Designing an antibody against an archaeal eL8/eL30-family protein

This site mixes opposite charges at close range: glutamates and lysines lie side by side, with a few leucines and a tyrosine nearby. A binder must accommodate both charges while covering the nonpolar surface among them. The target is a ribosomal protein eL8/eL30/eS12/Gadd45 domain-containing protein from a Candidatus Woesearchaeota archaeon, and the binder is an antibody Fv. Every structure and binding effect here is computed, not measured.

Target sequence: MKELKSLIEKGQVTVGTDLTLKNLRLGKIEKVLITKNCPADVREEILRFSDEVKIEQIDKTNIELGTICKKPYAISIIGYLKEK

Starting antibody: VH: EVQLQESGPSLVKPSQTLSLTCSVTGDSITSNFWSWIRKFPGNKLEYMGYIEAFGITSYHPSLKSRISITRDTSKNQYYLQLNSVTTEDTATYYCARSNGIYWGQGTSVTVSS VL: DIVLTQSPATLSVTPGDSVSLSCRASQSVLRGLHWYQQKSHESPRLLIKYASRSISGIPSRFSGSGSGTDFTLSINSVETEDFGMYFCQQDLFTPYTFGGGTKLEIK

Structure prediction before any mutation:
């Protein structure tokens, strides 16, 4: 999780559901992390990309992930960008 | 067609560092996840870790203090270093693309004094 | 770590038999469960991805089912080239883990 702060600073990840879904549809994401309490409808939307994108679940709530990302709100999803 | 090939020593002494190379042809190592997996005597498989875009890595927690996976994108190679090996690190080591379709042939490594 | 428990450990069959191999996860892995075959002196070969998705080049006699914690690999009419080890593997949670394997052997 310390590595996540560095990735955010370097612009190597997308933070939050809307931005991650946008970049998934553009084909720019290679992996998605979801929180253990990610809303089911969001999780199902993400799972539609499972053929092309790695999906992992972390043992964190969306409140915990929001804190890690230094955001005042809950974060359910992080997207990991492709290098190109 | 994507091909992976492991290379490195077949014998390493206890306390030394095991270093292996995976050479990849037919795909860029910047476009996918690249893994190291090992098979112990007795047919037990362990997923050691992987490297992804920007050199981001994920390691098995039991190996975290001893393992390093790195890459050289100009050579289209990625590497395993496992420090402070013991006889319990004796295994066949595989490199693989993480979607599981492409594997190297495996390289047998024995840790013995 | 997610523990994948495979049963039986060994399955002795005659060619032509149909068999089912079980994999149970210690907690739900959704559909992030994959099946591999490994014959002696060969690298693992992916048979089924994401619980039930077929892989190009794999005989149709291999099929997978299940979700959550209980998964099954089915082999309809086992052929002589099918004998070997079978492993399940999950990739929803890090570290990714393998099951202990089922050996399919000739009776």
């Amino acid at each position: 999780m310390k590595e996540l702060k560095s990735l955010i600073e370097k612009g190597q990840v997308t933070v939050g559901t809307d931005l991650t879904l946008k970049n998934l549809r553009l084909g720019k994401i290679e992996k998605v992390l979801i929180t253990k309490n990610c809303p089911a409808d969001v999780r199902e939307e993400i799972l539609r990309f499972s053929d092309e994108v790695k999906i992992e679940q972390i043992d964190k709530t969306n409140i915990e992930l929001g804190t890690i990302c230094k955001k005042p709100y809950a974060i359910s999803i992080i997207g990991y960008l492709k290098e190109k | 067609e994507v091909q992976l090939q492991e290379s490195g020593p077949s014998l390493v002494k206890p306390s030394q560092t095991l270093s292996l190379t995976c050479s990849v042809t037919g795909d860029s190592i910047t476009s996918n996840f690249w893994s190291w997996i090992r098979k112990f005597p007795g047919n037990k498989l362990e997923y050691m870790g992987y490297i992804e875009a920007f050199g981001i890595t994920s390691y098995h927690p039991s190996l975290k203090s001893r393992i390093s996976i790195t890459r050289d994108t100009s050579k289209n190679q990625y590497y395993l270093q496992l420090n402070s090996v013991t006889t319990e690190d004796t295994a066949t080591y595989y490199c693989a693309r993480s979607n599981g379709i492409y594997w190297g042939q495996g390289t047998s490594v024995t840790v013995s004094s | 770590d997610i523990v994948l428990t495979q049963s039986p450990a060994t399955l002795s069959v005659t060619p032509g038999d149909s068999v089912s191999l079980s994999c149970r996860a210690s907690q739900s892995v959704l559909r992030g469960l994959h099946w591999y075959q490994q014959k002696s002196h060969e690298s693992p070969r992916l048979l089924i991805k994401y619980a039930s998705r077929s892989i190009s080049g794999i005989p149709s006699r291999f099929s997978g089912s299940g979700s959550g914690t209980d998964f099954t690999l089915s082999i309809n009419s086992v052929e002589t080239e099918d004998f070997g080890m079978y492993f399940c593997q999950q990739d929803l949670f890090t570290p990714y883990t393998f099951g202990g394997g089922t050996k399919l052997e000739i009776k």

Numbering runs sequentially along each chain. Each design mutates the current lead, initially the starting antibody, and is compared with it.

1. Does the design with heavy-chain Y50D and A53P and light-chain R53K and Y96L gain or lose affinity? Prediction: It loses a great deal, and no reliable pose emerges. In the lead, both tyrosines hydrogen-bond to target E56, and the backbone of heavy-chain A53 bonds to target E30. Aspartate may repel E56, leucine cannot bond to it, and proline lacks a backbone NH, so several causes are plausible.

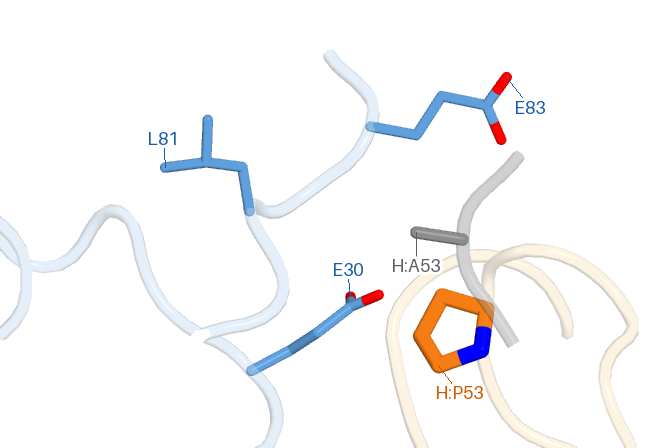
Heavy-chain A53P near target E30, L81 and E83, with the old side chain gray, the new one orange and target residues blue. Only one of the repeated predictions is pictured each time, with dashes for its possible hydrogen bonds; the description keeps to bonds found in a majority of the models.

2. Gain, loss or no change from heavy-chain F54R and light-chain F93I? Prediction: Gain. In CDR-H2, phenylalanine lay against target Q12, K82 and E83. Arginine adds a salt bridge to target E30 and hydrogen bonds to Q12 and the L81 backbone, plausibly suiting this polar patch better. Light-chain I93 touches target Q57 as phenylalanine did. Both mutations enter the current lead.

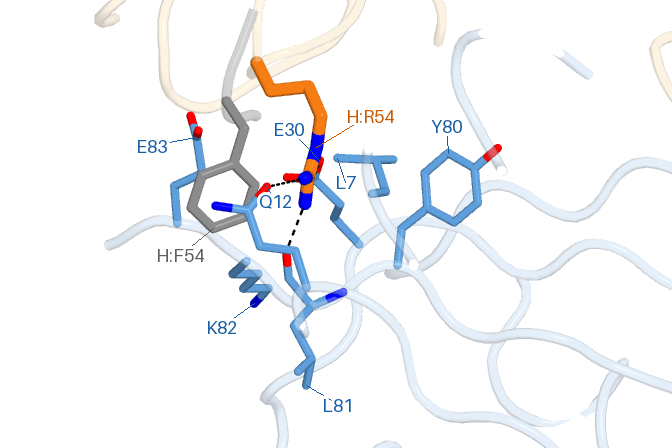
Heavy-chain F54R among target Q12, E30, L81, K82 and E83.

3. With heavy-chain I56H and light-chain Y50L, R53Y and I93P, does the antibody still hold the target as well? Prediction: No, far less well, and its placement is uncertain. The lead's CDR-L2 hydrogen-bonds to target S50 through light-chain Y50 and R53, the latter also pairing with target D51. Removing that hydroxyl and charge may loosen this edge, though the other mutations could contribute.

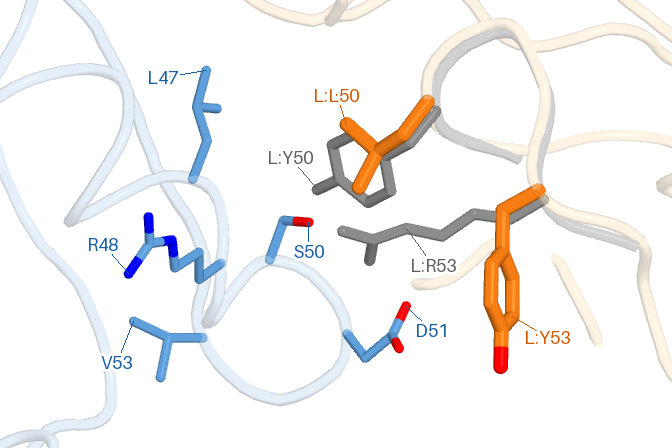
Light-chain R53Y and Y50L, laid onto the earlier pose, near target S50 and D51.

4. Do heavy-chain E52L, A53S, I56T and N99R weaken or strengthen binding? Prediction: They strengthen it. Heavy-chain E52 paired with target K31 but sat close to the like charge of target E30. Leucine removes that likely repulsion and rests on E30 and Y80. Serine hydrogen-bonds to target E30 and the E83 backbone, where alanine made scant contact. Heavy-chain T56 still touches target E3, R99 only grazes the target, and R54 loses its E30 salt bridge. All four mutations are carried forward.

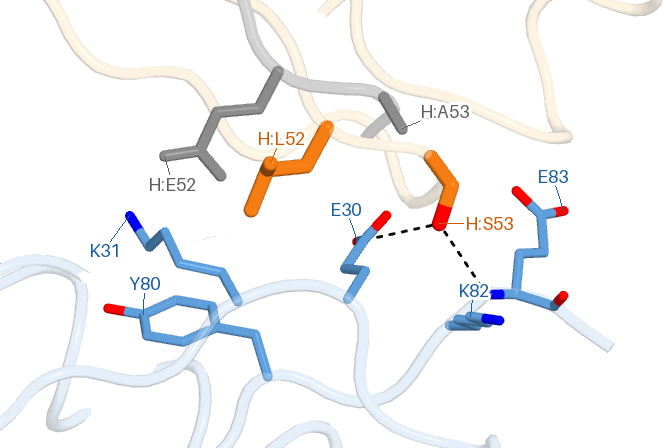
Heavy-chain E52L and A53S beside target E30, K31, Y80 and E83.

5. Would heavy-chain Y50R, L52N, R54I and R99K make the antibody a worse or better binder? Prediction: Much worse, with no dependable pose. Heavy-chain Y50 bonded to both target K31 and E56, and arginine might repel the lysine. Isoleucine also cannot reproduce the side-chain bonds from heavy-chain R54 to the target backbone at L81 and K82.

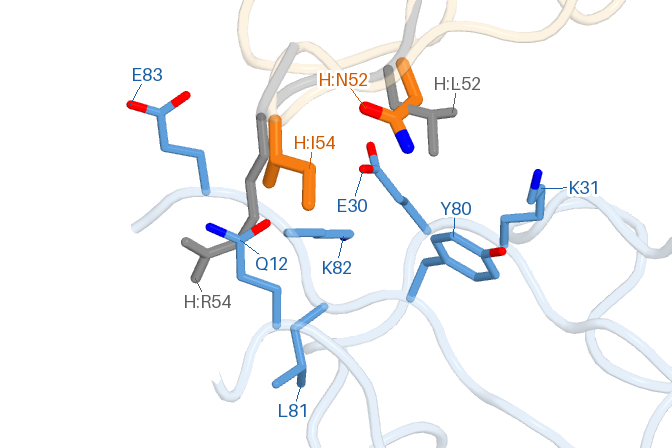
Heavy-chain R54I and L52N, laid onto the earlier pose, near target E30, Y80, L81 and K82.

6. Would heavy-chain L52W and T56P with light-chain D91I and L92P compromise the hold? Prediction: Yes, severely. The pose shifts. Light-chain P92 keeps the backbone bond to target Q57 but packs against L47 and I55 instead of E56 and Q57, while I91 forfeits the salt bridge to target K54. Heavy-chain S53 loses bonds to target E30 and E83, perhaps displaced by the bulky tryptophan next door.

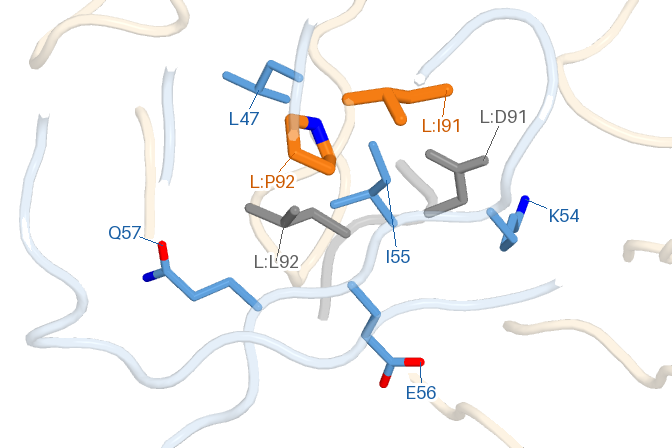
Light-chain L92P and D91I near target L47, K54, I55 and Q57.

7. Is affinity gained or lost with heavy-chain F33N and light-chain Y50Q, L92K and Y96K? Prediction: Much is lost, and the complex cannot be placed with confidence. Heavy-chain F33 and light-chain Y96 both lay against target K54. Removing those rings and adding lysines in CDR-L3 may exchange good packing for charge repulsion.

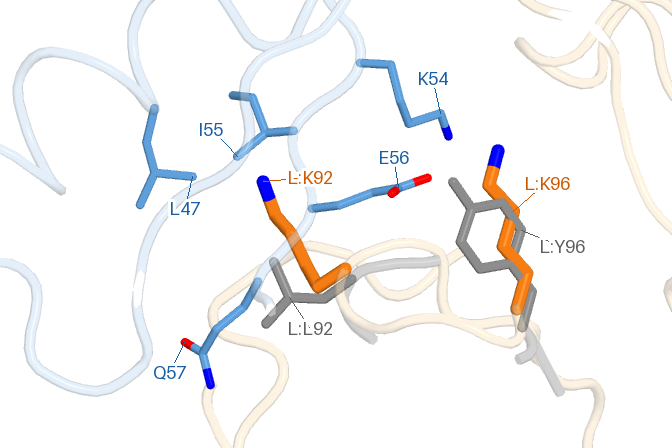
Light-chain L92K and Y96K, laid onto the earlier pose, near target K54, E56 and Q57.

8. Gain, loss or no change from heavy-chain T30I and F33Y and light-chain Y50W and D91I? Prediction: Essentially no change. Heavy-chain Y33 keeps a ring on target K54, and I30 remains peripheral. Light-chain W50 gives up a bond to the target S50 backbone but reaches L47. The salt bridge from light-chain 91 to target K54 disappears, so it seems dispensable here, or its loss is offset. The current lead stays.

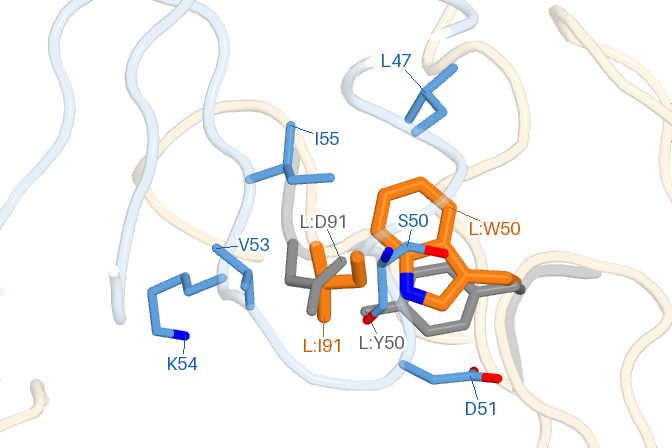
Light-chain Y50W and D91I near target L47, S50, K54 and I55.

9. Does the antibody hold on as well with heavy-chain F33L and light-chain L30F, Y50F and D91N? Prediction: No, less well. Light-chain F30 extends to target L47, but F50 cannot hydrogen-bond to target S50. Target K54 now meets leucine instead of a ring, and a backbone hydrogen bond instead of a salt bridge. These losses may outweigh the added packing.

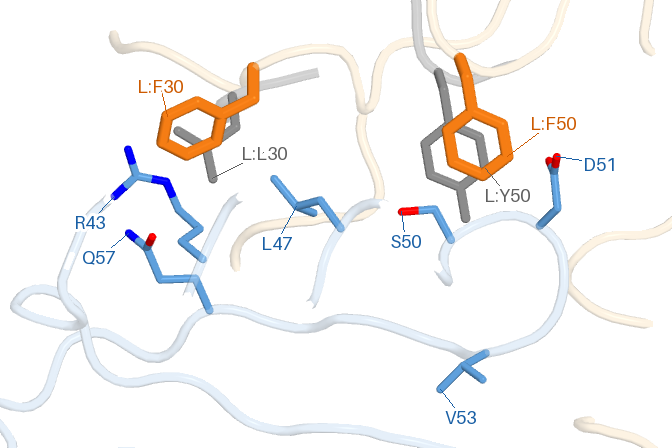
Light-chain Y50F and L30F near target R43, L47, S50 and D51.

10. Do heavy-chain F33L, L52N and R99P with light-chain L92I weaken or strengthen binding? Prediction: They weaken it greatly, leaving no trustworthy pose. In the lead, heavy-chain L52 covers target Y80 and light-chain L92 bonds backbone to backbone with target Q57. Polar asparagine and beta-branched isoleucine could disturb these contacts, and proline could reshape CDR-H3.

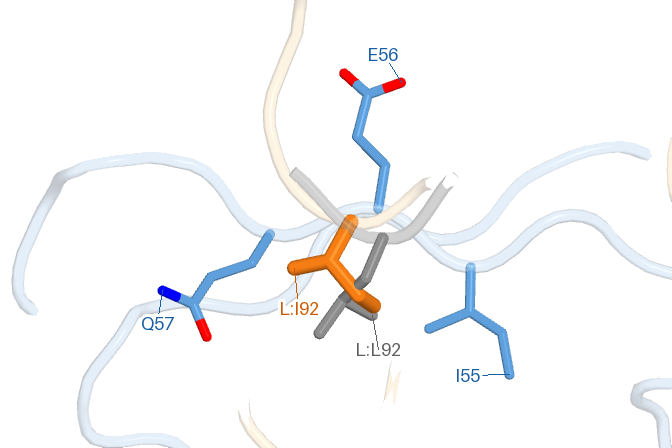
Light-chain L92I beside target I55, E56 and Q57.

11. Would heavy-chain R54L and light-chain L30F, T94W and Y96R make binding worse or better? Prediction: Far worse. Heavy-chain L54 retains arginine's packing but loses its bonds to the backbone of target L81 and K82. Light-chain R96 forms a salt bridge with target E56, yet brings a positive charge close to K54, a conflict the neutral tyrosine avoided.

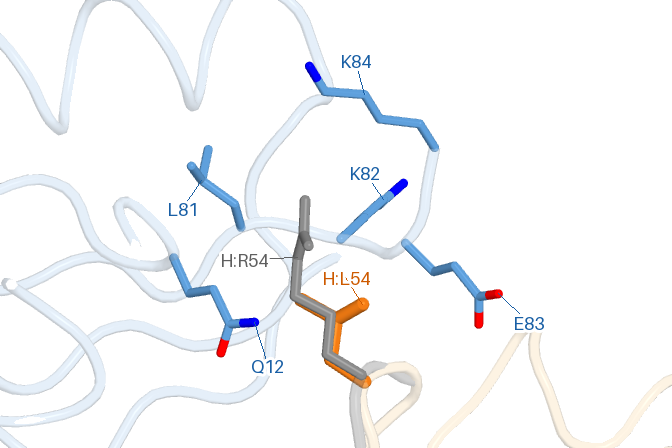
Heavy-chain R54L near target Q12, L81, K82 and E83.

12. Would heavy-chain S53F and light-chain T94I compromise the hold? Prediction: Yes, badly. Phenylalanine keeps the backbone bond to target E30 but loses serine's other bonds to E30 and E83, and heavy-chain L52 leaves target Y80. Light-chain I94 adds contact with target E56. The lost polar bonds seem the likelier cause, though neither mutation is tested alone.

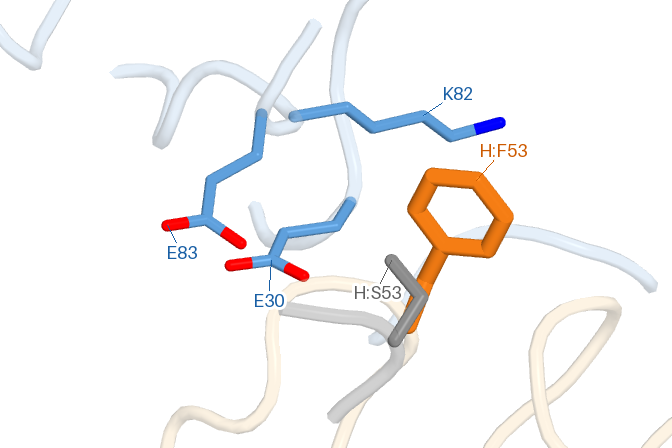
Heavy-chain S53F near target E30, K82 and E83, with the old binder laid onto the new pose.

13. Does the design with heavy-chain R54N and light-chain T94R gain or lose affinity? Prediction: It loses affinity. The shorter asparagine touches only target E83, giving up Q12 and the backbone bonds to L81 and K82. Light-chain R94 makes a new salt bridge to target E56, apparently too little to compensate.

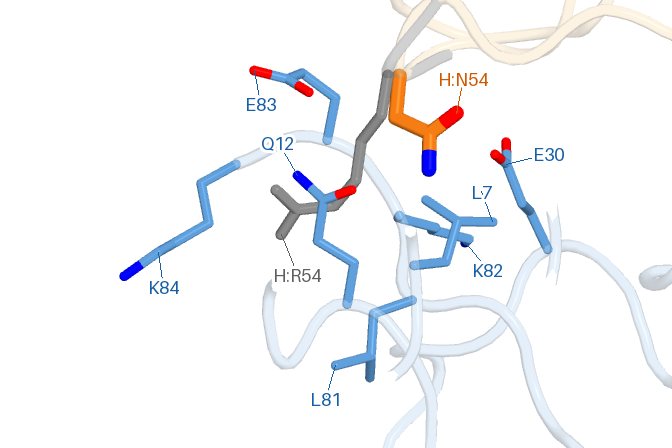
Heavy-chain R54N near target Q12, L81, K82 and E83.

14. Gain, loss or no change from heavy-chain L52I and T57A and light-chain Y50F and Y96P? Prediction: Loss. Heavy-chain I52 preserves leucine's contacts, and position 57 stays marginal. The light chain looks the likelier culprit: removing its two tyrosine hydroxyls costs bonds to target S50 and E56, and light-chain L92 stops packing on target E56 and Q57.

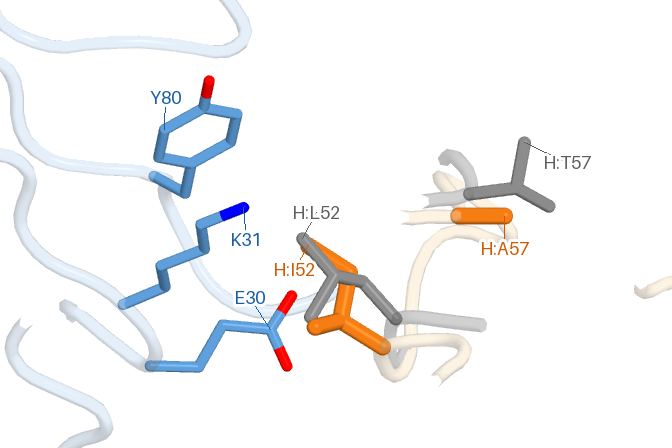
Heavy-chain L52I and T57A near target E30, K31 and Y80.

15. With heavy-chain F33Y and light-chain R31V, G32V and D91E, does the antibody still hold on as well? Prediction: Yes, and even better. Light-chain R31 and G32 made no lasting contact, whereas V31 now rests on target L47 and V32 brushes it. Heavy-chain Y33 and light-chain E91 preserve the packing and salt bridge at target K54. The new nonpolar contact may explain the gain, and all four mutations join the current lead.

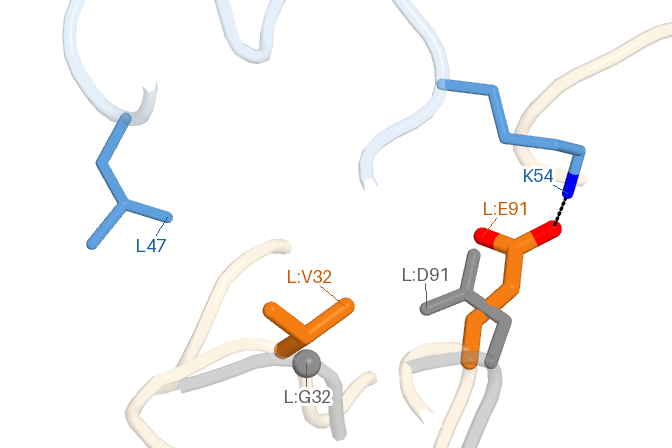
Light-chain D91E and G32V near target L47 and K54.

16. Do heavy-chain N32S and light-chain Y50F, R53H and Y96Q weaken or strengthen binding? Prediction: They weaken it. Light-chain F50 and H53 lose the hydrogen bonds to target S50 and the salt bridge to D51. Light-chain Q96 only skims target K54 and E56, both of which tyrosine bonded. Heavy-chain 32 stays off the target, so the lost polar contacts probably matter more.

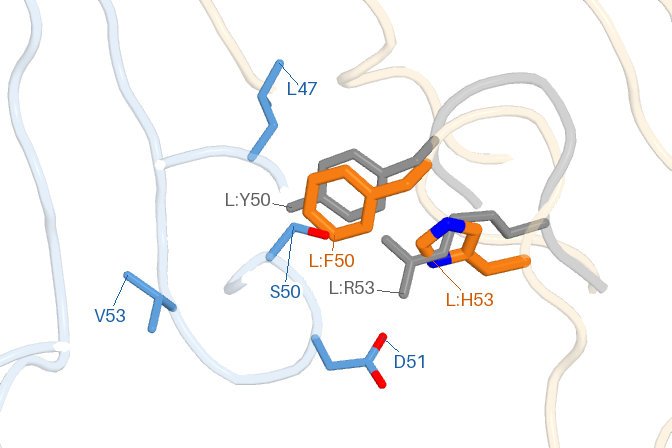
Light-chain R53H and Y50F near target S50 and D51.

17. Would heavy-chain L52V, R54K, T56L and R99L make the antibody a worse or better binder? Prediction: Much worse. Valine falls short of target Y80, although heavy-chain L56 now reaches it. Lysine keeps arginine's bond to the target L81 backbone but loses the K82 bond and E83 salt bridge, suggesting that charge alone is insufficient. Heavy-chain L99 gives up target D51, and S53 also loses bonds.

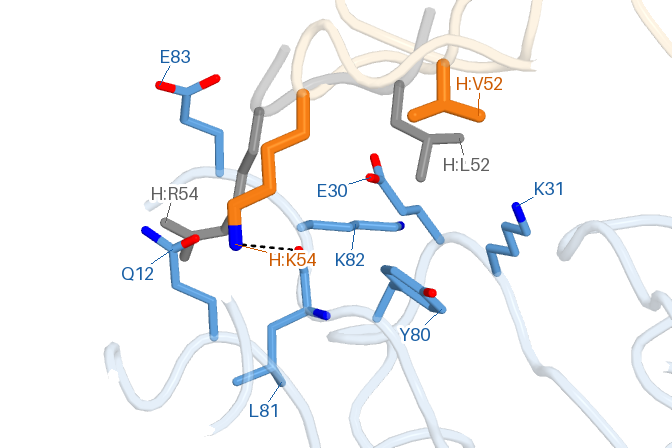
Heavy-chain R54K and L52V near target E30, Y80, L81, K82 and E83.

The best overall is design 15, which includes the mutations from designs 2 and 4. It is predicted to bind far better than the starting antibody, with a confidently modelled interface.

Final antibody: VH: EVQLQESGPSLVKPSQTLSLTCSVTGDSITSNYWSWIRKFPGNKLEYMGYILSRGTTSYHPSLKSRISITRDTSKNQYYLQLNSVTTEDTATYYCARSRGIYWGQGTSVTVSS VL: DIVLTQSPATLSVTPGDSVSLSCRASQSVLVVLHWYQQKSHESPRLLIKYASRSISGIPSRFSGSGSGTDFTLSINSVETEDFGMYFCQQELITPYTFGGGTKLEIK

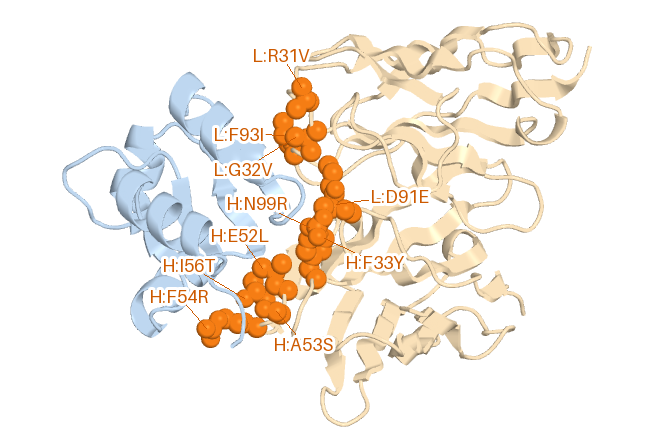
The final complex, with the target pale blue, the binder pale orange and side chains that differ from the start as orange spheres.

What does this target want from a binder? Mutations always come in groups here, so single-position preferences remain inferences. Around target E30 and Y80 to E83, the predictions favor a medium nonpolar residue at heavy-chain 52, a small hydrogen-bonding serine at 53 and a long arginine at 54. Along the strand bearing target K54, E56 and Q57, they favor an aromatic ring at heavy-chain 33, tyrosines at heavy-chain 50 and light-chain 96, and leucine at light-chain 92. An acid at light-chain 91 suits K54 but appears replaceable.

At target S50 and D51, the predictions favor light-chain R53 and a large aromatic at light-chain 50, with heavy-chain R99 alongside. Target L47 suits a nonpolar partner such as light-chain V31. They disfavor an acid beside target E30, positive charge beside K54, bulky rings at heavy-chain 52 or 53, and trading away established hydrogen bonds in the contact loops for packing alone.